The target was a DUF721 domain-containing protein.

Target sequence: MYKKKNPHPASIRKSEATPLGQVINEMFDAYHLNRKVDQTQVVNLWPKIMGKAIASRTKGVFMKDSKLFVTVESSALKQELHMSKERIIYLFREELGKEVVKEIVLL

Starting binder sequence: SKYITAEDMEEAIKLNIKYAKRAIKKGKLTPEQAESDLSKLVEMYEFAKNHPDQFKVPKYLLKKFKENLN

A model of the two together, with the target as the first chain:
Amino acid sequence: MYKKKNPHPASIRKSEATPLGQVINEMFDAYHLNRKVDQTQVVNLWPKIMGKAIASRTKGVFMKDSKLFVTVESSALKQELHMSKERIIYLFREELGKEVVKEIVLL
Amino acid sequence: SKYITAEDMEEAIKLNIKYAKRAIKKGKLTPEQAESDLSKLVEMYEFAKNHPDQFKVPKYLLKKFKENLN
Repeated sequence: MYKKKNPHPASIRKSEATPLGQVINEMFDAYHLNRKVDQTQVVNLWPKIMGKAIASRTKGVFMKDSKLFVTVESSALKQELHMSKERIIYLFREELGKEVVKEIVLL
Repeated sequence: SKYITAEDMEEAIKLNIKYAKRAIKKGKLTPEQAESDLSKLVEMYEFAKNHPDQFKVPKYLLKKFKENLN
């Protein structure tokens, strides 16, 4: 069953947003931009929140949804961070004034 | 408030459904575009409900939305 057949460029443009659809797109773009800004702020704050020692031993940090994914160099550091997850989430909330990070995932 | 609330988004969804029915009937909007529009509003509503202090869509866009319901 075909859901969509070989779209022609003209047919794609003919189904372009109405004026209301354009406003919905403006709202959606603002919403996504703010989410990206908040997530970028979390990633950029990792060294400040955790300190130089932990940051220098962190291989990578990224956000997906409300989860902060952290890759660290050693199992010892991973264990230390695991024991501190709730405190780390609290520190991000205090720094940002809102709860952007709800969960920490150690990779 | 300075930003659109979850309650505002719930109203926007209801208004969009009414608009989309009329617009599809008049040939102004495809069912596919109506589904896409509704999906965006629903996603924003769910986020605003679950993360109200992170939902930062300016209120003037709600006014603009309401101005385009015809």

All structures and outcomes described here were computed predictions, not measurements.

## Step 1: K56R

Arginine replaced the binder's loop residue K56, which rested against target N34. Predicted binding was stronger, and K56R was carried forward. R56 kept the contact and added a backbone hydrogen bond to N34, which may have helped despite the nearby positive charge of target K98.

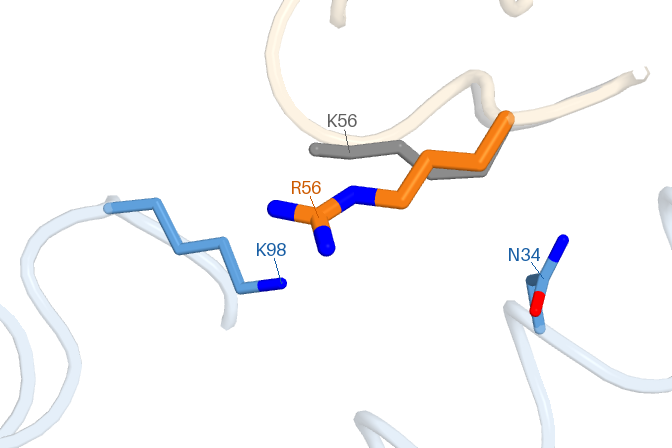
K56R beside target N34 and K98, with the old side chain gray, the new one orange and target residues blue. Only one of the repeated predictions is pictured each time, with dashes for its possible hydrogen bonds; some don't hold up in repeat predictions, and the text doesn't count them.

## Step 2: Q54S

The binder's loop residue Q54, which touched target V100 and hydrogen-bonded to the E99 backbone, became serine. The variant ranked about level with the best design so far and was not kept. S54 made a backbone hydrogen bond to target N34 instead, while binder R56 lost its own, suggesting that this loop could trade polar contacts at little cost.

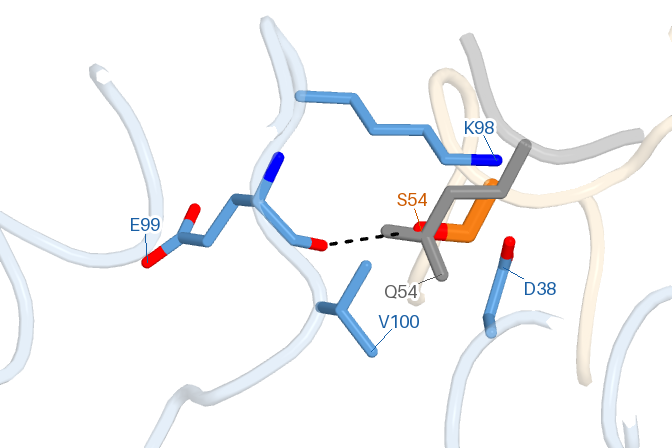
Q54S with target D38, K98, E99 and V100.

## Step 3: L69S

Serine replaced L69, a binder loop residue lying against target L20. Predicted binding was essentially unchanged, so leucine stayed. S69 still reached L20, and a large hydrophobic side chain seemed unnecessary here.

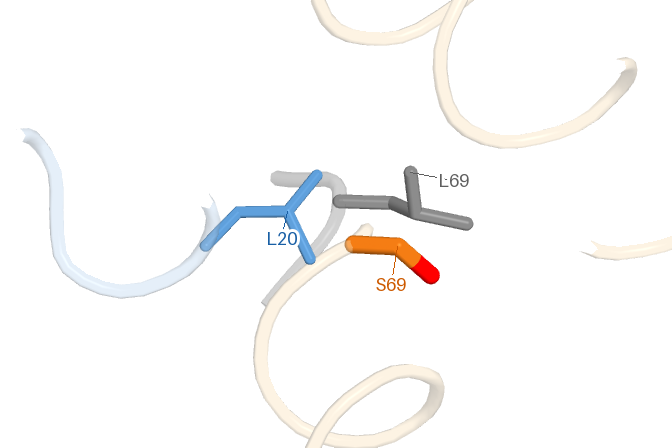
L69S beside target L20.

## Step 4: I4K and F65I

Binder loop residue I4, which only grazed target M27, became lysine. F65 in helix 3, seated against target L20, I24 and M27, became isoleucine. The pair ranked lower and was dropped. K4 made no stable contact, while I65 retained the ring's partners and added target V23. Binder K64 lost its salt bridge to target E26. A branched side chain may have fitted less well than a flat ring, but neither replacement was tested alone.

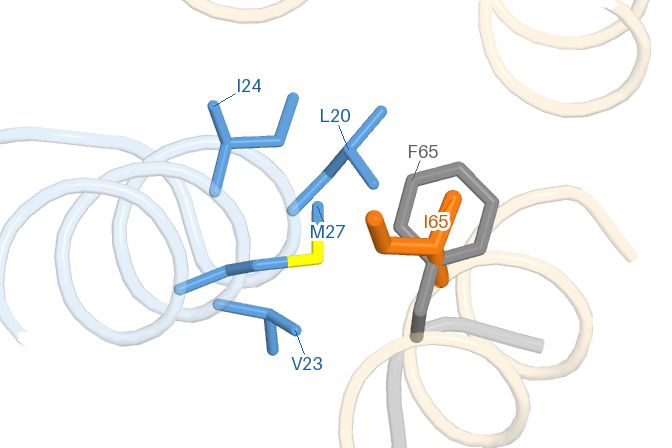
F65I among target L20, V23, I24 and M27.

## Step 5: E43Y, F65W and L69F

In binder helix 2, E43 touched target F28 and Y31, hydrogen-bonded to Y31 and formed a salt bridge with R35. It became tyrosine, while F65 and L69, both against target L20, became tryptophan and phenylalanine. The modelled interaction got far weaker, and the set was discarded. Y43 still met both target rings but lost the polar bonds. W65 and F69 kept their partners, although their bulk may have strained the fit.

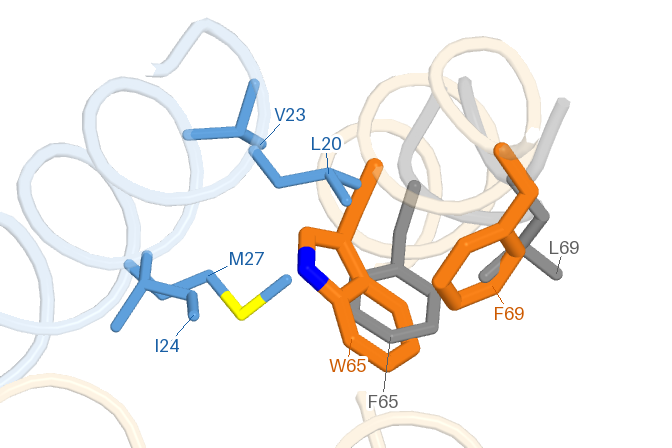
F65W and L69F with target L20, V23, I24 and M27.

## Step 6: F65Y

Tyrosine replaced binder F65, adding a hydroxyl to the ring facing target L20, I24 and M27. The design scored about the same, and F65 remained. Y65 touched the same residues, consistent with this hydrophobic patch suiting a ring of that size.

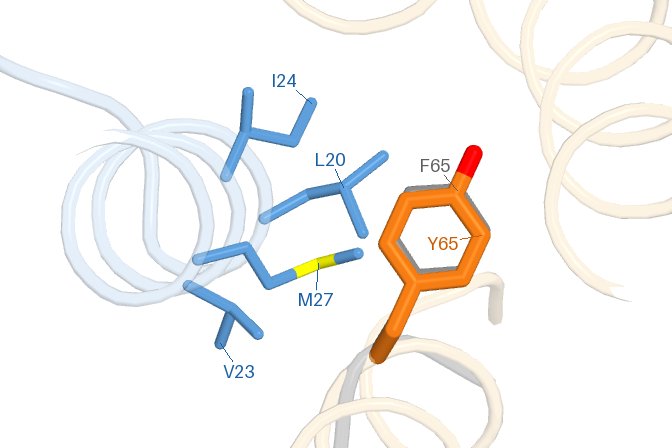
F65Y among target L20, V23, I24 and M27.

## Step 7: L41A, F47W and F65R

In binder helix 2, L41 touched target I24, and F47 lay against target Y31 and R35. They became alanine and tryptophan, while F65 on the hydrophobic patch became arginine. This variant was predicted to bind far worse and was dropped. A41 and W47 kept their partners, but R65 reached only target V23 and the binder shifted. Putting a charge on the patch was a plausible cause, though not an isolated one.

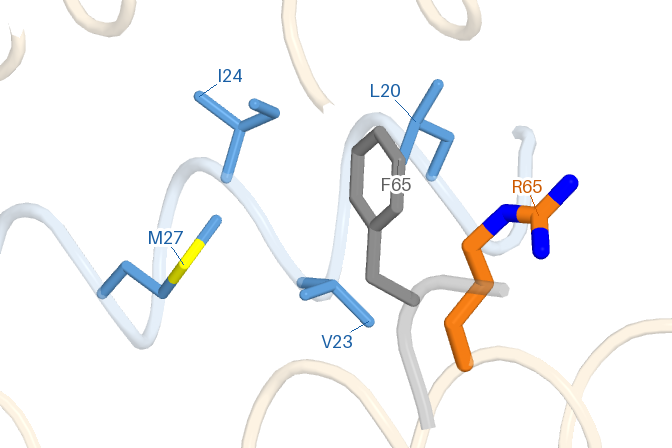
F65R with target L20, V23, I24 and M27.

## Step 8: L61G and N68F

Glycine replaced binder L61, which contacted target E26 and M27, and phenylalanine replaced N68, which contacted target P19 and L20. These helix 3 replacements scored below the best design so far and were set aside. F68 held the same contacts, but G61 scarcely reached the target and binder F65 lost touch with target M27. Glycine probably left a gap and may have loosened the helix.

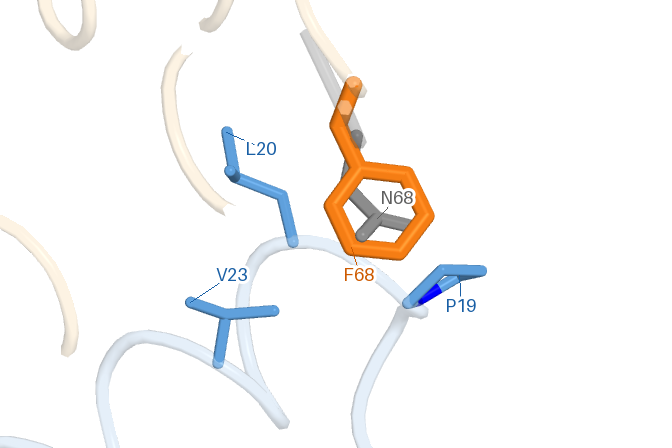
N68F beside target P19, L20 and V23.

## Step 9: K40F and F65E

K40 in binder helix 2 lay along target I24 and F28 and hydrogen-bonded to N25. It became phenylalanine, while F65 on the hydrophobic patch became glutamate. Predicted binding was much weaker, and neither was kept. F40 gained target P9 and R13 but lost the hydrogen bond, and E65 only brushed the patch. The added contacts apparently could not offset those losses.

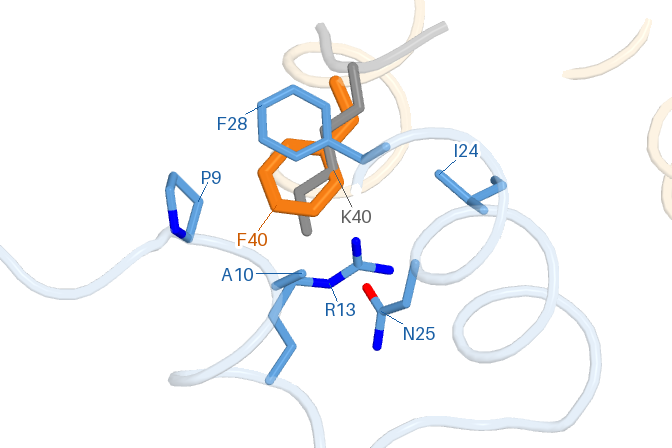
K40F with target P9, A10, R13, I24, N25 and F28.

## Step 10: E43T, F47H and L61E

Binder E43 and F47, both engaging target Y31 and R35, became threonine and histidine. L61, against target E26 and M27, became glutamate. The combination ranked far lower and was discarded. H47 gained a hydrogen bond to R35, but T43 lost glutamate's polar bonds and E61 brought a negative charge close to E26. Repulsion and lost bonding may both have contributed.

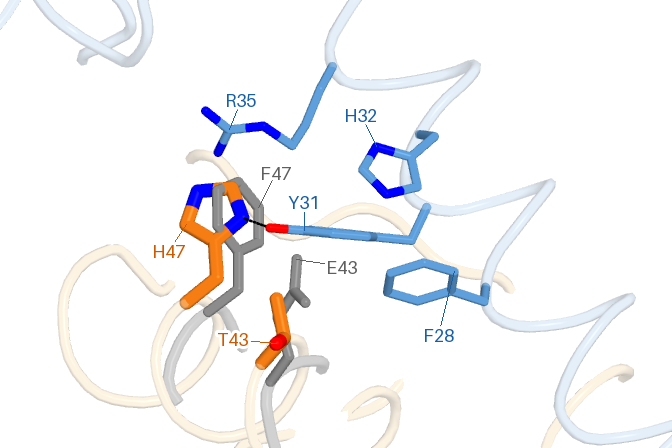
E43T and F47H with target F28, Y31, H32 and R35.

## Step 11: M44V and Q54K

Valine replaced M44 in binder helix 2, which spanned target M27, F28 and Y31. Lysine replaced Q54, next to target E99 and V100. The modelled interaction became much weaker, so both were dropped. K54 preserved glutamine's contacts, whereas V44 no longer reached M27. Binder M9 also lost M27, and binder F55 lost Y31. This suggested, without proving, that the center of the interface needed methionine's length.

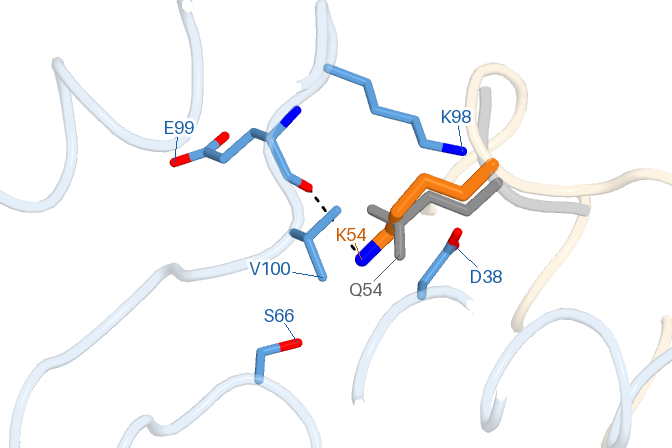
Q54K with target D38, S66, K98, E99 and V100.

## Step 12: E43M, F47Y and V57A

Binder E43 and F47, the partners of target Y31 and R35, became methionine and tyrosine. Loop residue V57, against target M27 and Y31, became alanine. The result scored far below the best design so far and was not kept. Y47 retained its contacts, but M43 touched only target F28 and A57 made just glancing contact. Thinner coverage of Y31 was one likely cost.

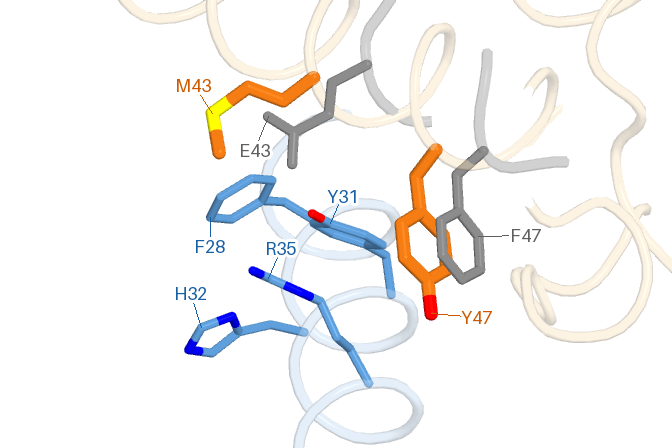
E43M and F47Y with target F28, Y31, H32 and R35.

## Step 13: N16Y and H51N

N16 in binder helix 1, which hardly reached target L20 and I24, became tyrosine. Loop residue H51, against target K102, became asparagine. The pair was predicted to bind better, and both joined K56R. Y16 settled onto L20 and I24, plausibly covering more hydrophobic surface, and N51 hydrogen-bonded to K102. Either could have supplied the gain. Binder E43 lost its salt bridge to target R35, so that bond appeared dispensable.

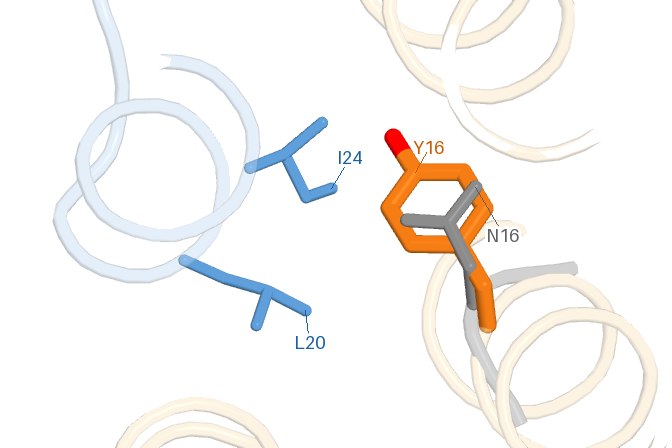
N16Y beside target L20 and I24.

## Step 14: D8E

Glutamate replaced D8 in binder helix 1, which had no lasting target contact. The ranking hardly moved, and D8 stayed. E8 found no partner either, as might be expected of a conservative change outside the interface.

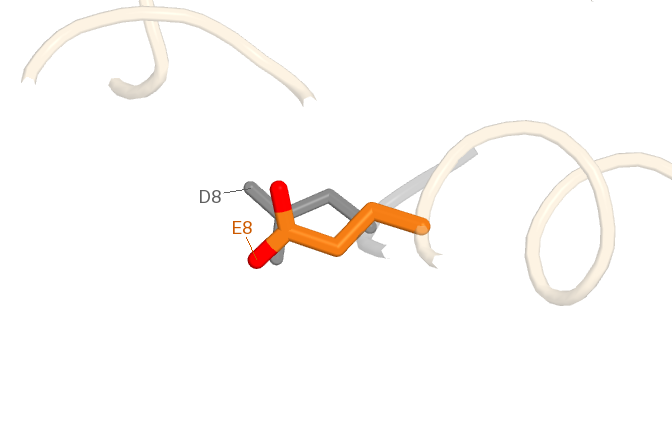
D8E, with no target residue near enough to draw.

## Step 15: F55Y, K64T and F65I

Binder loop residue F55, touching target Y31, became tyrosine. In helix 3, K64, which touched target V23 and formed a salt bridge with E26, became threonine, and F65 on the hydrophobic patch became isoleucine. Predicted binding was weaker, and none was kept. Y55 still met Y31, but T64 lost the salt bridge and I65 missed target I24. As in step 4, the ring and the bridge disappeared together, and either loss could have mattered.

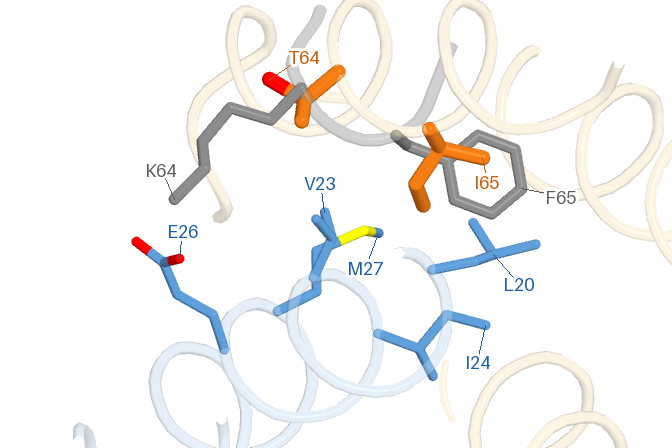
F65I and K64T with target L20, V23, I24, E26 and M27.

## Step 16: L15E, L41Q and V57T

L15 in binder helix 1, without a stable target contact, became glutamate. L41, against target I24, became glutamine, and V57, against target M27 and Y31, became threonine. The design ranked higher, and all three were carried forward. E15 had no steady partner, Q41 kept I24, and T57 kept only M27. Elsewhere, binder D53 gained contact with target K98, while binder Q33 lost a hydrogen bond to the target E16 backbone. These contacts did not explain the improvement.

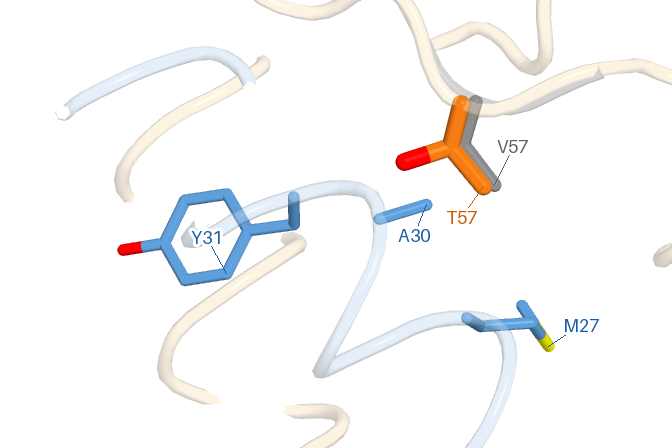
V57T with target M27, A30 and Y31.

## Step 17: E43D, P58V and N68H

Binder E43, still touching target F28 and hydrogen-bonded to Y31, became aspartate. Loop residue P58, skimming target A30, became valine, and N68, against target P19 and L20, became histidine. The variant ranked far lower and was dropped. It could not be placed reliably on the target, leaving its contacts unknown. A shorter acid or the loss of proline's rigidity might have contributed.

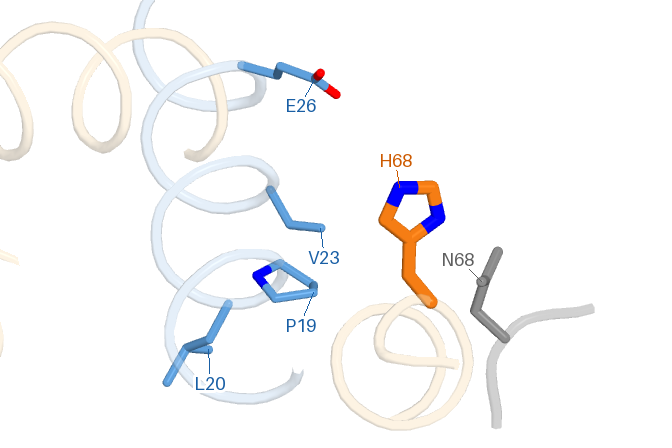
N68H with target P19, L20, V23 and E26.

## Step 18: F47N, D53G and F55Y

Asparagine replaced binder F47, which lay against target Y31 and R35. In the binder's loop, D53, touching target K98, became glycine, and F55, touching Y31, became tyrosine. Predicted binding was far weaker, and the set was discarded. No trustworthy arrangement of the complex emerged, so lost aromatic packing and a floppier loop remained only possible explanations.

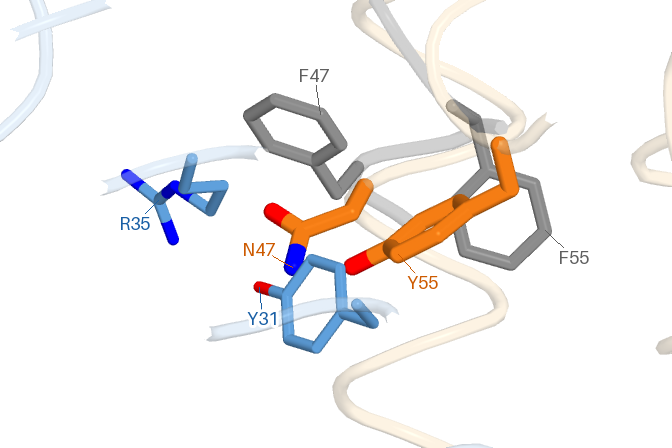
F55Y and F47N laid onto the earlier design's pose, with target Y31 and R35.

## The best design and what the predictions favored

The best design overall came from step 16 and ranked far higher than the start, with a confidently predicted interface. It carried L15E, N16Y, L41Q, H51N, K56R and V57T.

Final binder sequence: SKYITAEDMEEAIKEYIKYAKRAIKKGKLTPEQAESDLSKQVEMYEFAKNNPDQFRTPKYLLKKFKENLN

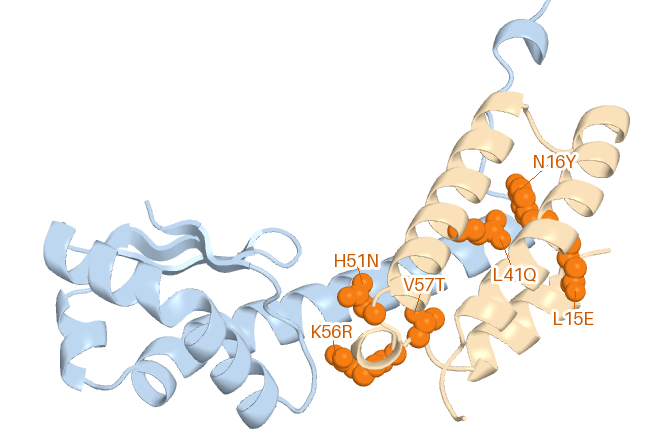
The final complex, with the target pale blue, the binder pale orange and side chains that differ from the start as orange spheres.

The predictions favored close coverage of the target's hydrophobic helical face, formed by L20, I24, M27, F28 and Y31. On the binder, that meant phenylalanine or tyrosine at 65, leucine at 61, a long methionine at 44 and phenylalanine at 47, with Y16 extending the coverage. Most of these preferences were inferred from grouped replacements.

Around that core, the favored binder paired K40 with target N25, E43 with target Y31, N51 with target K102 and K64 with target E26. K56R was the only replacement shown to improve predicted binding by itself, and in the final model its arginine engaged target N34 and formed a salt bridge with D38. Binder positions 41 and 57 accepted polar residues of similar size to the originals, and 54 and 69 tolerated serine.

The predictions disfavored combinations that put a charge, isoleucine or tryptophan at binder position 65, shortened M44, or replaced E43 or F47. They also went against designs that removed the side chain at binder position 61 or placed an acid there, next to target E26.